# Side-chain choices in a minibinder for a bacterial DUF86 domain-containing protein

Target sequence: MRRRSLSDRVRLLHMRDACRRALEIAQGKDLSALSPEEEASLALVRLLEILGEAARGVSEDLKSLQPEIPWREIVATRNLLIHEYFGVDMEVVAAILEQDLPSLLERLEAILQTMDHSGP

Starting binder sequence: QPPFYTFKLVAIQYGAHLLIEEYVDDEEAFKAGVDDLLTDYGVNDEAERERLKAKYLAMYKEYRAEKAAQ

This is the structural model for those sequences.
Amino acid sequence: MRRRSLSDRVRLLHMRDACRRALEIAQGKDLSALSPEEEASLALVRLLEILGEAARGVSEDLKSLQPEIPWREIVATRNLLIHEYFGVDMEVVAAILEQDLPSLLERLEAILQTMDHSGP
Amino acid sequence: QPPFYTFKLVAIQYGAHLLIEEYVDDEEAFKAGVDDLLTDYGVNDEAERERLKAKYLAMYKEYRAEKAAQ
Repeated sequence: MRRRSLSDRVRLLHMRDACRRALEIAQGKDLSALSPEEEASLALVRLLEILGEAARGVSEDLKSLQPEIPWREIVATRNLLIHEYFGVDMEVVAAILEQDLPSLLERLEAILQTMDHSGP
Repeated sequence: QPPFYTFKLVAIQYGAHLLIEEYVDDEEAFKAGVDDLLTDYGVNDEAERERLKAKYLAMYKEYRAEKAAQ
């Protein structure tokens, strides 16, 4: 349990940090105006990939305790962004950052706070 | 909007990309697959379903035309 809980905590920290950094980069930008080749766009895409990779590594036990988080869909974000044929869709990136990422960050911070108060 | 609806749409779009590649030679199988995909993700609003079906059918036809040119 403690080894799995520690691994889950690391994964959640990676998710939180990816969300925080992505929202910071996006702040004040017209995301719909970015081309996929710009430095900001490449960074946002990489951070969303990191988010999905970390979500995949979270244990099924923790995922079952947090059913409000769309774990499968977050992992699918990585799969969509790395899909070779169709390329990066900046409308998708913008929509995630504008619509869902702030709420996800808030939820991740709440989970991490609960874990910190429960620990030895 | 339901919580985390954009993540849901992202998952649907990934599934649609896989269906496009799988059923490049069978448009009716592609359409049936998209219909099942939308049902699996709980997209029940008729206007939204029609919008997504039209979007993915257009992508399918473009992909198919590109493959036919190769």

All structures and outcomes here are computed, so each comparison reflects a prediction rather than a measured affinity.

## 1. E21Q

What happens when E21Q removes a negative charge from the binder's first helix? Predicted affinity stays about the same. Glutamate forms a hydrogen bond with target H83, and glutamine, which has a similar reach, keeps it. The charge therefore seems unnecessary for this interaction. The starting design remains the baseline.

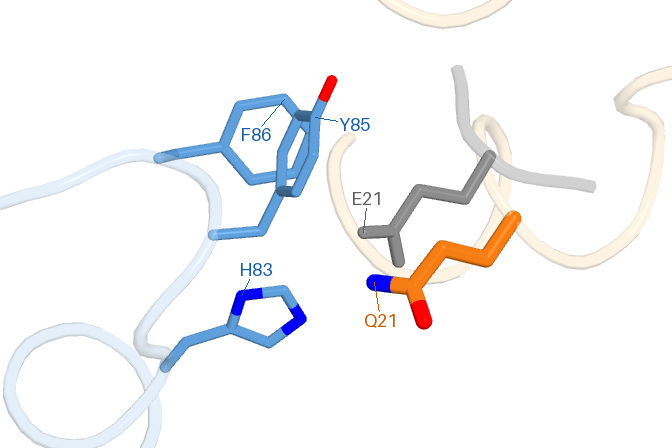
E21Q is shown with target H83, Y85 and F86, with the old side chain in gray, the new one in orange and target residues in blue. Dashes in these pictures mark polar contacts in a single prediction; the text goes by what most predictions agree on, which may be fewer bonds.

## 2. V10L

How does V10L, which lengthens a hydrophobic side chain in helix 1, fare? Predicted affinity decreases. Valine rests against target T77, L80 and I96, and leucine reaches L81 and V92 as well. Binder F4 also gains contacts, but binder Q13 and H17 both lose touch with target L80. One reading is that the longer side chain props this part of the helix away from the target. The baseline keeps valine.

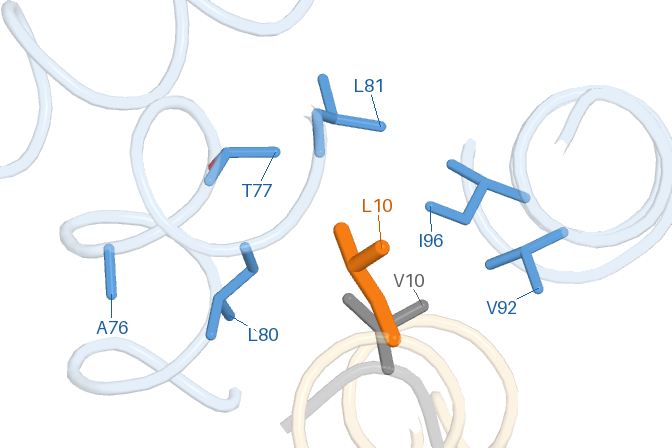
V10L appears among target A76, T77, L80, L81, V92 and I96.

## 3. T6Y

What about T6Y, which puts an aromatic ring near the start of helix 1? This mutation increases predicted affinity. Threonine contacts target A95, I96 and D100, with a backbone hydrogen bond to D100. Tyrosine preserves all of these and extends to Q99, while binder F7 picks up target L101.

Broader coverage of this target helix plausibly outweighs the packing lost elsewhere, between binder M59 and target F86 and between binder E66 and target Y85. T6Y joins the baseline.

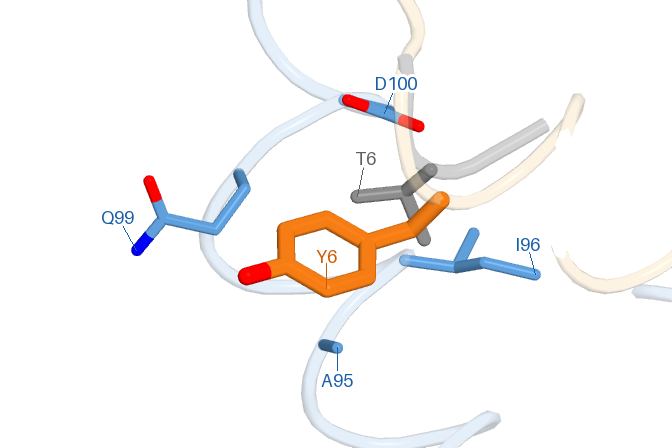
T6Y is drawn beside target A95, I96, Q99 and D100.

## 4. Y63Q

Over in helix 3, what does Y63Q do by trading a ring for an amide? It leaves predicted affinity essentially level. Tyrosine leans against target Y85, whereas glutamine has no consistent partner on the target. The hydrogen bond from binder E21 to target H83 disappears too, suggesting that neither of these loop contacts contributes much. The baseline retains Y63.

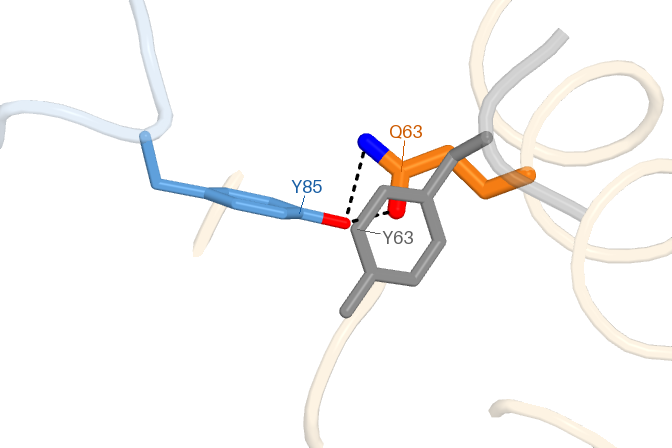
Y63Q is shown next to target Y85.

## 5. K8Y

Suppose K8Y replaces a flexible, positive side chain in helix 1 with an aromatic one: what follows? A decrease in predicted affinity. Lysine only grazes target E73, while tyrosine lies against both P70 and E73, and binder M59 regains target F86.

However, target R72 loses its salt bridge with binder D40 and its packing with binder Y41. The ring may disturb those helix 2 interactions, and removing a positive charge near target E73 may add to the cost. K8 stays.

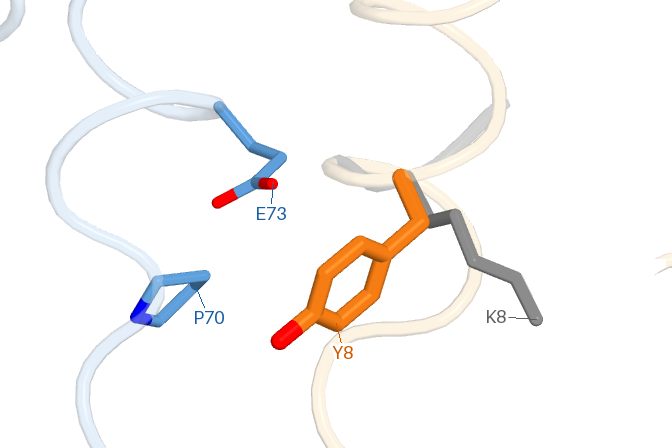
K8Y appears with target P70 and E73.

## 6. Y6W

How does the design respond when Y6W enlarges the ring at binder position 6? Predicted affinity hardly moves. Tryptophan covers the same target residues as tyrosine, A95, I96, Q99 and D100, and the backbone hydrogen bond to D100 persists. The extra ring finds no new partner, so tyrosine apparently covers this patch well enough. The baseline keeps Y6.

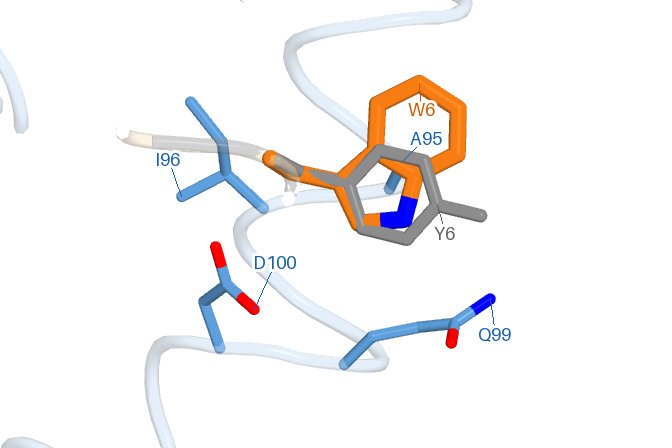
Y6W is pictured alongside target A95, I96, Q99 and D100.

## 7. V10A

What if V10A trims binder position 10 to a single methyl group? Predicted affinity increases. In the current baseline, valine touches target T77, L80 and V92, and alanine retains only T77. Meanwhile, binder Q13 gains a hydrogen bond to target D89, and binder M59 comes back against target F86.

Taken with the leucine variant, this suggests that space is tight here, and that a small side chain lets other parts of the binder settle against the target. The baseline becomes T6Y+V10A.

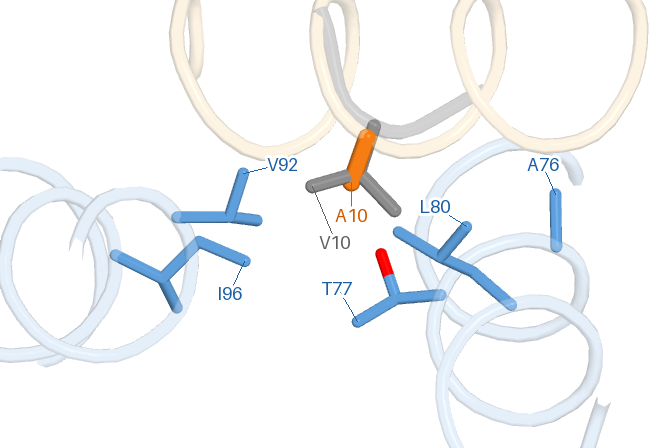
V10A is shown amid target A76, T77, L80, V92 and I96.

## 8. F7N

What comes of F7N, which swaps a hydrophobic ring in helix 1 for a short amide? Predicted affinity decreases sharply. Phenylalanine nestles among target L51, P70, I74, T77, I96, D100, L101 and L104, a largely nonpolar group. Asparagine instead touches A95, I96 and D100, forming hydrogen bonds with Q99, D100 and the backbone of A95.

The binder also shifts on the target. Its Y6 moves from target A95 to P70 and E73, and its F4 leaves target D100 and L104. The F7 ring thus appears to be an anchor whose burial the new hydrogen bonds cannot replace. F7 is retained.

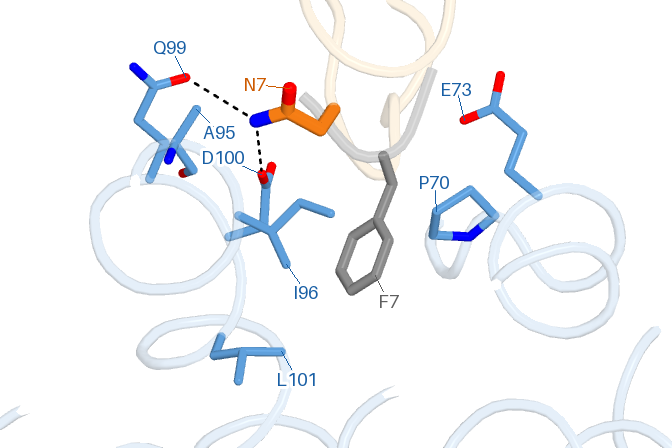
F7N is drawn with target P70, E73, A95, I96, Q99, D100 and L101.

## 9. F4Y

In the loop before helix 1, what is the effect of the hydroxyl added by F4Y? There is no clear change in predicted affinity. Both rings lie against target P70, D100, S103 and L104. Tyrosine gives up contact with R107 and forms hydrogen bonds to the backbone of S103 and L104. These may simply offset the lost contact and the cost of taking a hydroxyl out of water. The baseline keeps F4.

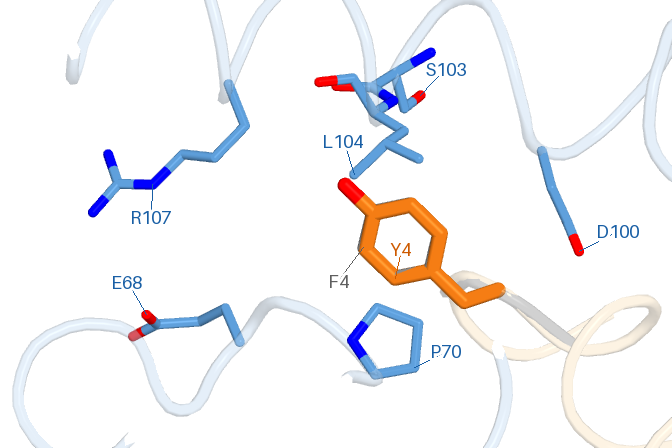
F4Y appears near target E68, P70, D100, S103, L104 and R107.

## 10. Q13W

Where does Q13W lead, with a large aromatic side chain midway along helix 1? It decreases predicted affinity. Glutamine touches target L80 and hydrogen-bonds to D89. Tryptophan touches both but lacks the hydrogen bond, and binder H17 loses contact with target L80. A slim polar side chain probably suits this boundary between a leucine and an aspartate better than a bulky ring does. Q13 remains.

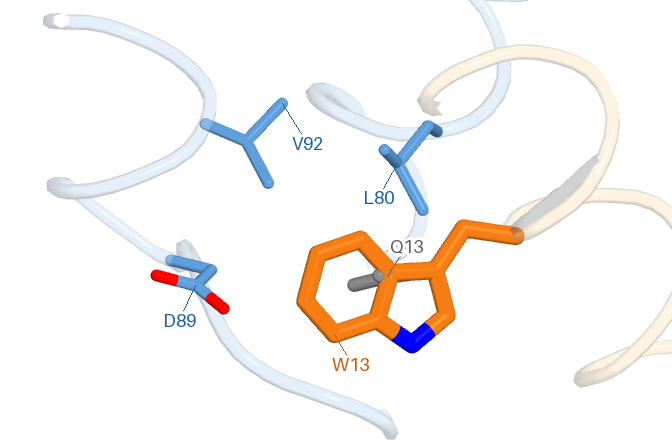
Q13W is shown beside target L80, D89 and V92.

## 11. A10N

How does a polar group at binder position 10, introduced by A10N, compare with alanine? Predicted affinity decreases. Alanine contacts only target T77, whereas asparagine hydrogen-bonds to it and also reaches L80. Some contacts appear elsewhere, but binder Q13 loses its hydrogen bond to target D89.

Valine and leucine have already pointed to limited room here. Asparagine likely brings back the crowding, along with the cost of partly burying an amide. Alanine stays in the baseline.

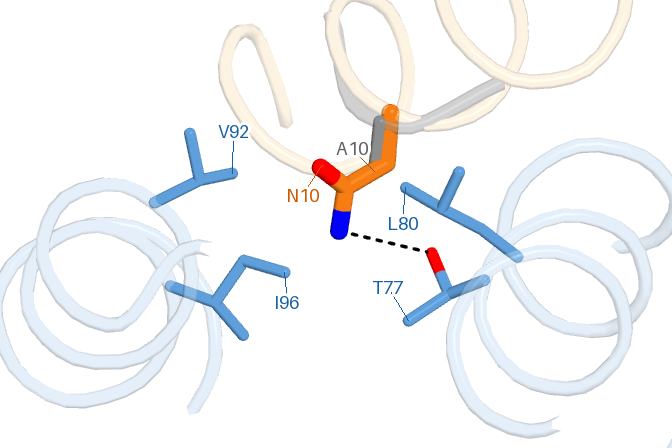
A10N is pictured among target T77, L80, V92 and I96.

## 12. Y14W

One turn further along helix 1, what does Y14W bring? Predicted affinity holds steady. Tyrosine sits against target N79, L80 and H83, and tryptophan adds A76, while the hydrogen bond from binder Q13 to target D89 is lost. The gain and loss may cancel. This also cautions against blaming that hydrogen bond alone for the previous two outcomes. The baseline retains Y14.

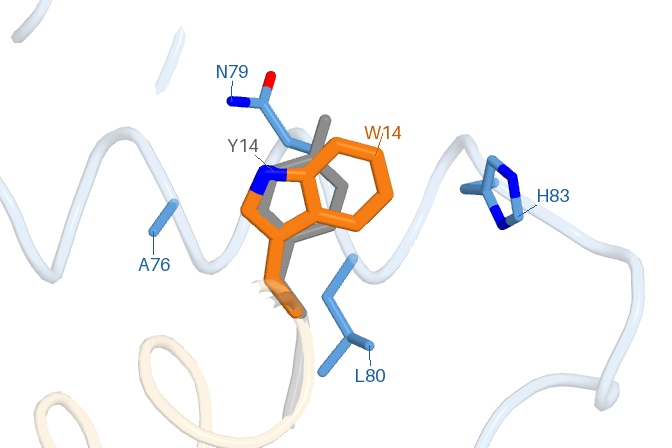
Y14W is drawn with target A76, N79, L80 and H83.

## 13. D40E

What results when D40E lengthens an acidic side chain in helix 2? The variant roughly matches the baseline in predicted affinity. Aspartate and glutamate each form a salt bridge with target R72, whose long, flexible side chain can presumably accommodate either. Binder F7 loses contact with target T77 at no evident cost. The mutation is not carried forward.

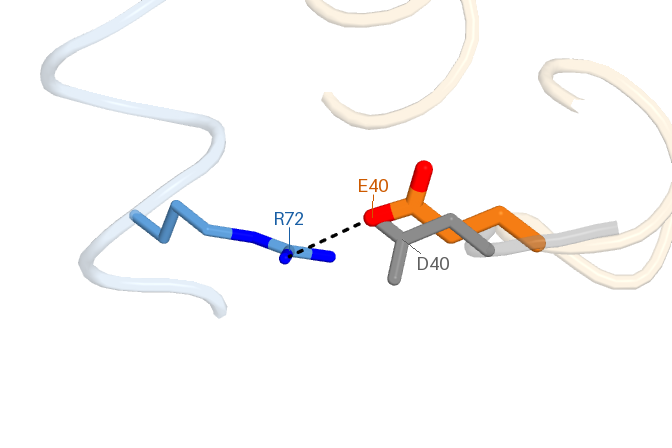
D40E appears next to target R72.

## 14. Y6I

Back at binder position 6, how does the branched, aliphatic side chain of Y6I perform? Predicted affinity is about the same. Isoleucine keeps tyrosine's contacts with target A95, I96, Q99 and D100, including the backbone hydrogen bond, although binder F7 loses target L101 and binder H17 loses target L80.

Tyrosine, tryptophan and isoleucine all reach target Q99, which threonine does not. Sufficient nonpolar surface, aromatic or otherwise, seems to be what counts. Y6 stays.

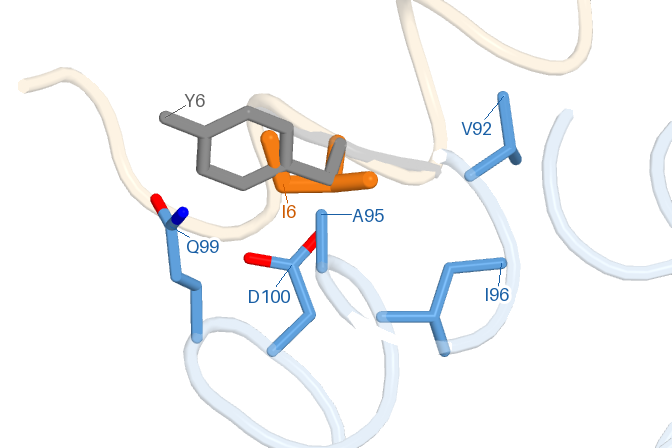
Y6I is shown with target V92, A95, I96, Q99 and D100.

## 15. H17E

What happens if H17E places a negative charge in the later part of helix 1? Little changes in predicted affinity. Histidine lies against target L80 and F86. Glutamate keeps F86, gives up L80 and forms a hydrogen bond with target H83. This looks like an even exchange of packing for a polar interaction, and the baseline keeps H17.

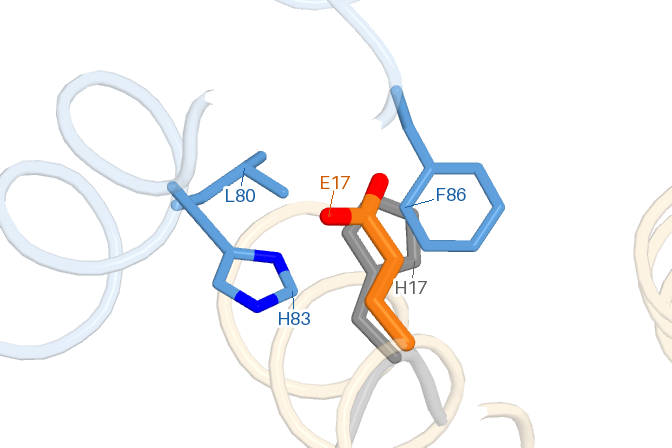
H17E is pictured near target L80, H83 and F86.

## 16. H17F

And what of H17F, which puts a nonpolar ring at the same position? Predicted affinity again shows no real change. Phenylalanine preserves histidine's contacts with target L80 and F86 and adds H83. With histidine, glutamate and phenylalanine faring alike, this site appears tolerant of quite different chemistry. The baseline is unchanged.

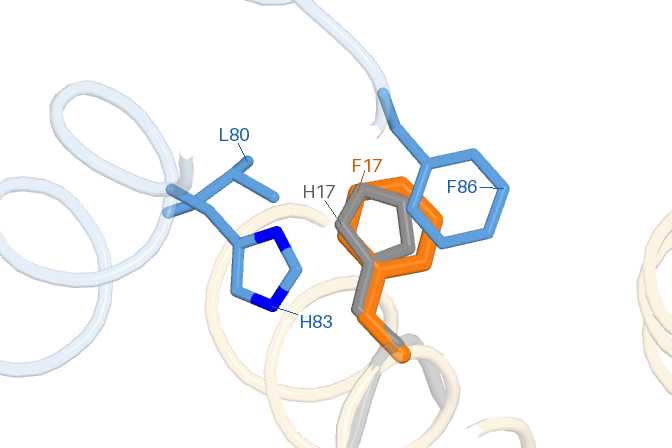
H17F is drawn alongside target L80, H83 and F86.

## 17. K8R

How does K8R, which exchanges one positive side chain for another in helix 1, turn out? Predicted affinity remains comparable. Arginine, like lysine, only brushes target E73, and binder H17 loses target L80 without apparent penalty. Set beside K8Y, this suggests that a flexible, positive side chain suits the position, though these variants do not separate charge from shape. K8 is kept.

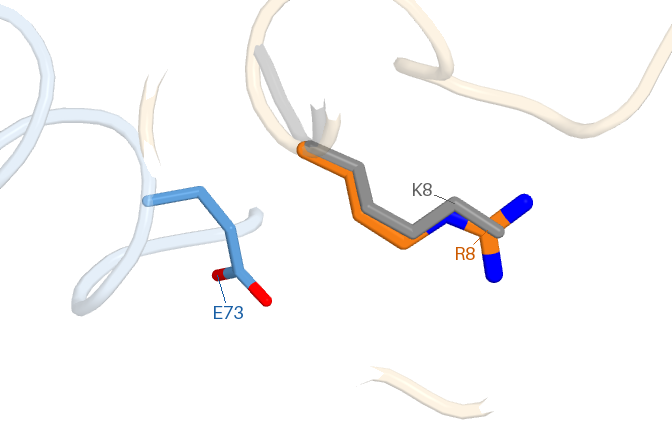
K8R appears beside target E73.

## What this target wants from a binder

The best design overall is T6Y+V10A, with a large increase in predicted affinity over the start and a confidently modelled interface.

Final binder sequence: QPPFYYFKLAAIQYGAHLLIEEYVDDEEAFKAGVDDLLTDYGVNDEAERERLKAKYLAMYKEYRAEKAAQ

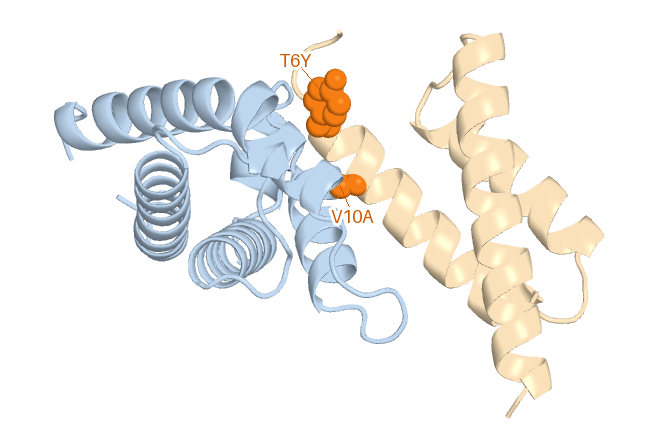
The whole final complex has the target in pale blue and the binder in pale orange, with the side chains of T6Y+V10A as orange spheres.

So what do the predictions favor? Above all, they favor a hydrophobic anchor at binder position 7, where phenylalanine sits among target L51, I74, I96, L101 and L104. Next to it, binder position 6 needs enough nonpolar bulk to span target A95, I96, Q99 and D100, and tyrosine, tryptophan or isoleucine serves. Binder position 10, facing target T77, does best with alanine, the smallest side chain tried.

Around this core, the predictions favor glutamine over tryptophan at binder position 13, near target L80 and D89, and lysine or arginine over tyrosine at binder position 8. They accept either aromatic residue tried at binder positions 4 and 14, and either acid at position 40, opposite target R72. Binder positions 17, 21 and 63 tolerate the mutations tried.

The changes to avoid are a short polar replacement for the binder's F7, larger side chains at position 10, and bulky rings at positions 8 and 13. Several of these add local contacts or hydrogen bonds and still decrease predicted affinity, so the predictions favor side chains that fit their own site while leaving their neighbors well seated.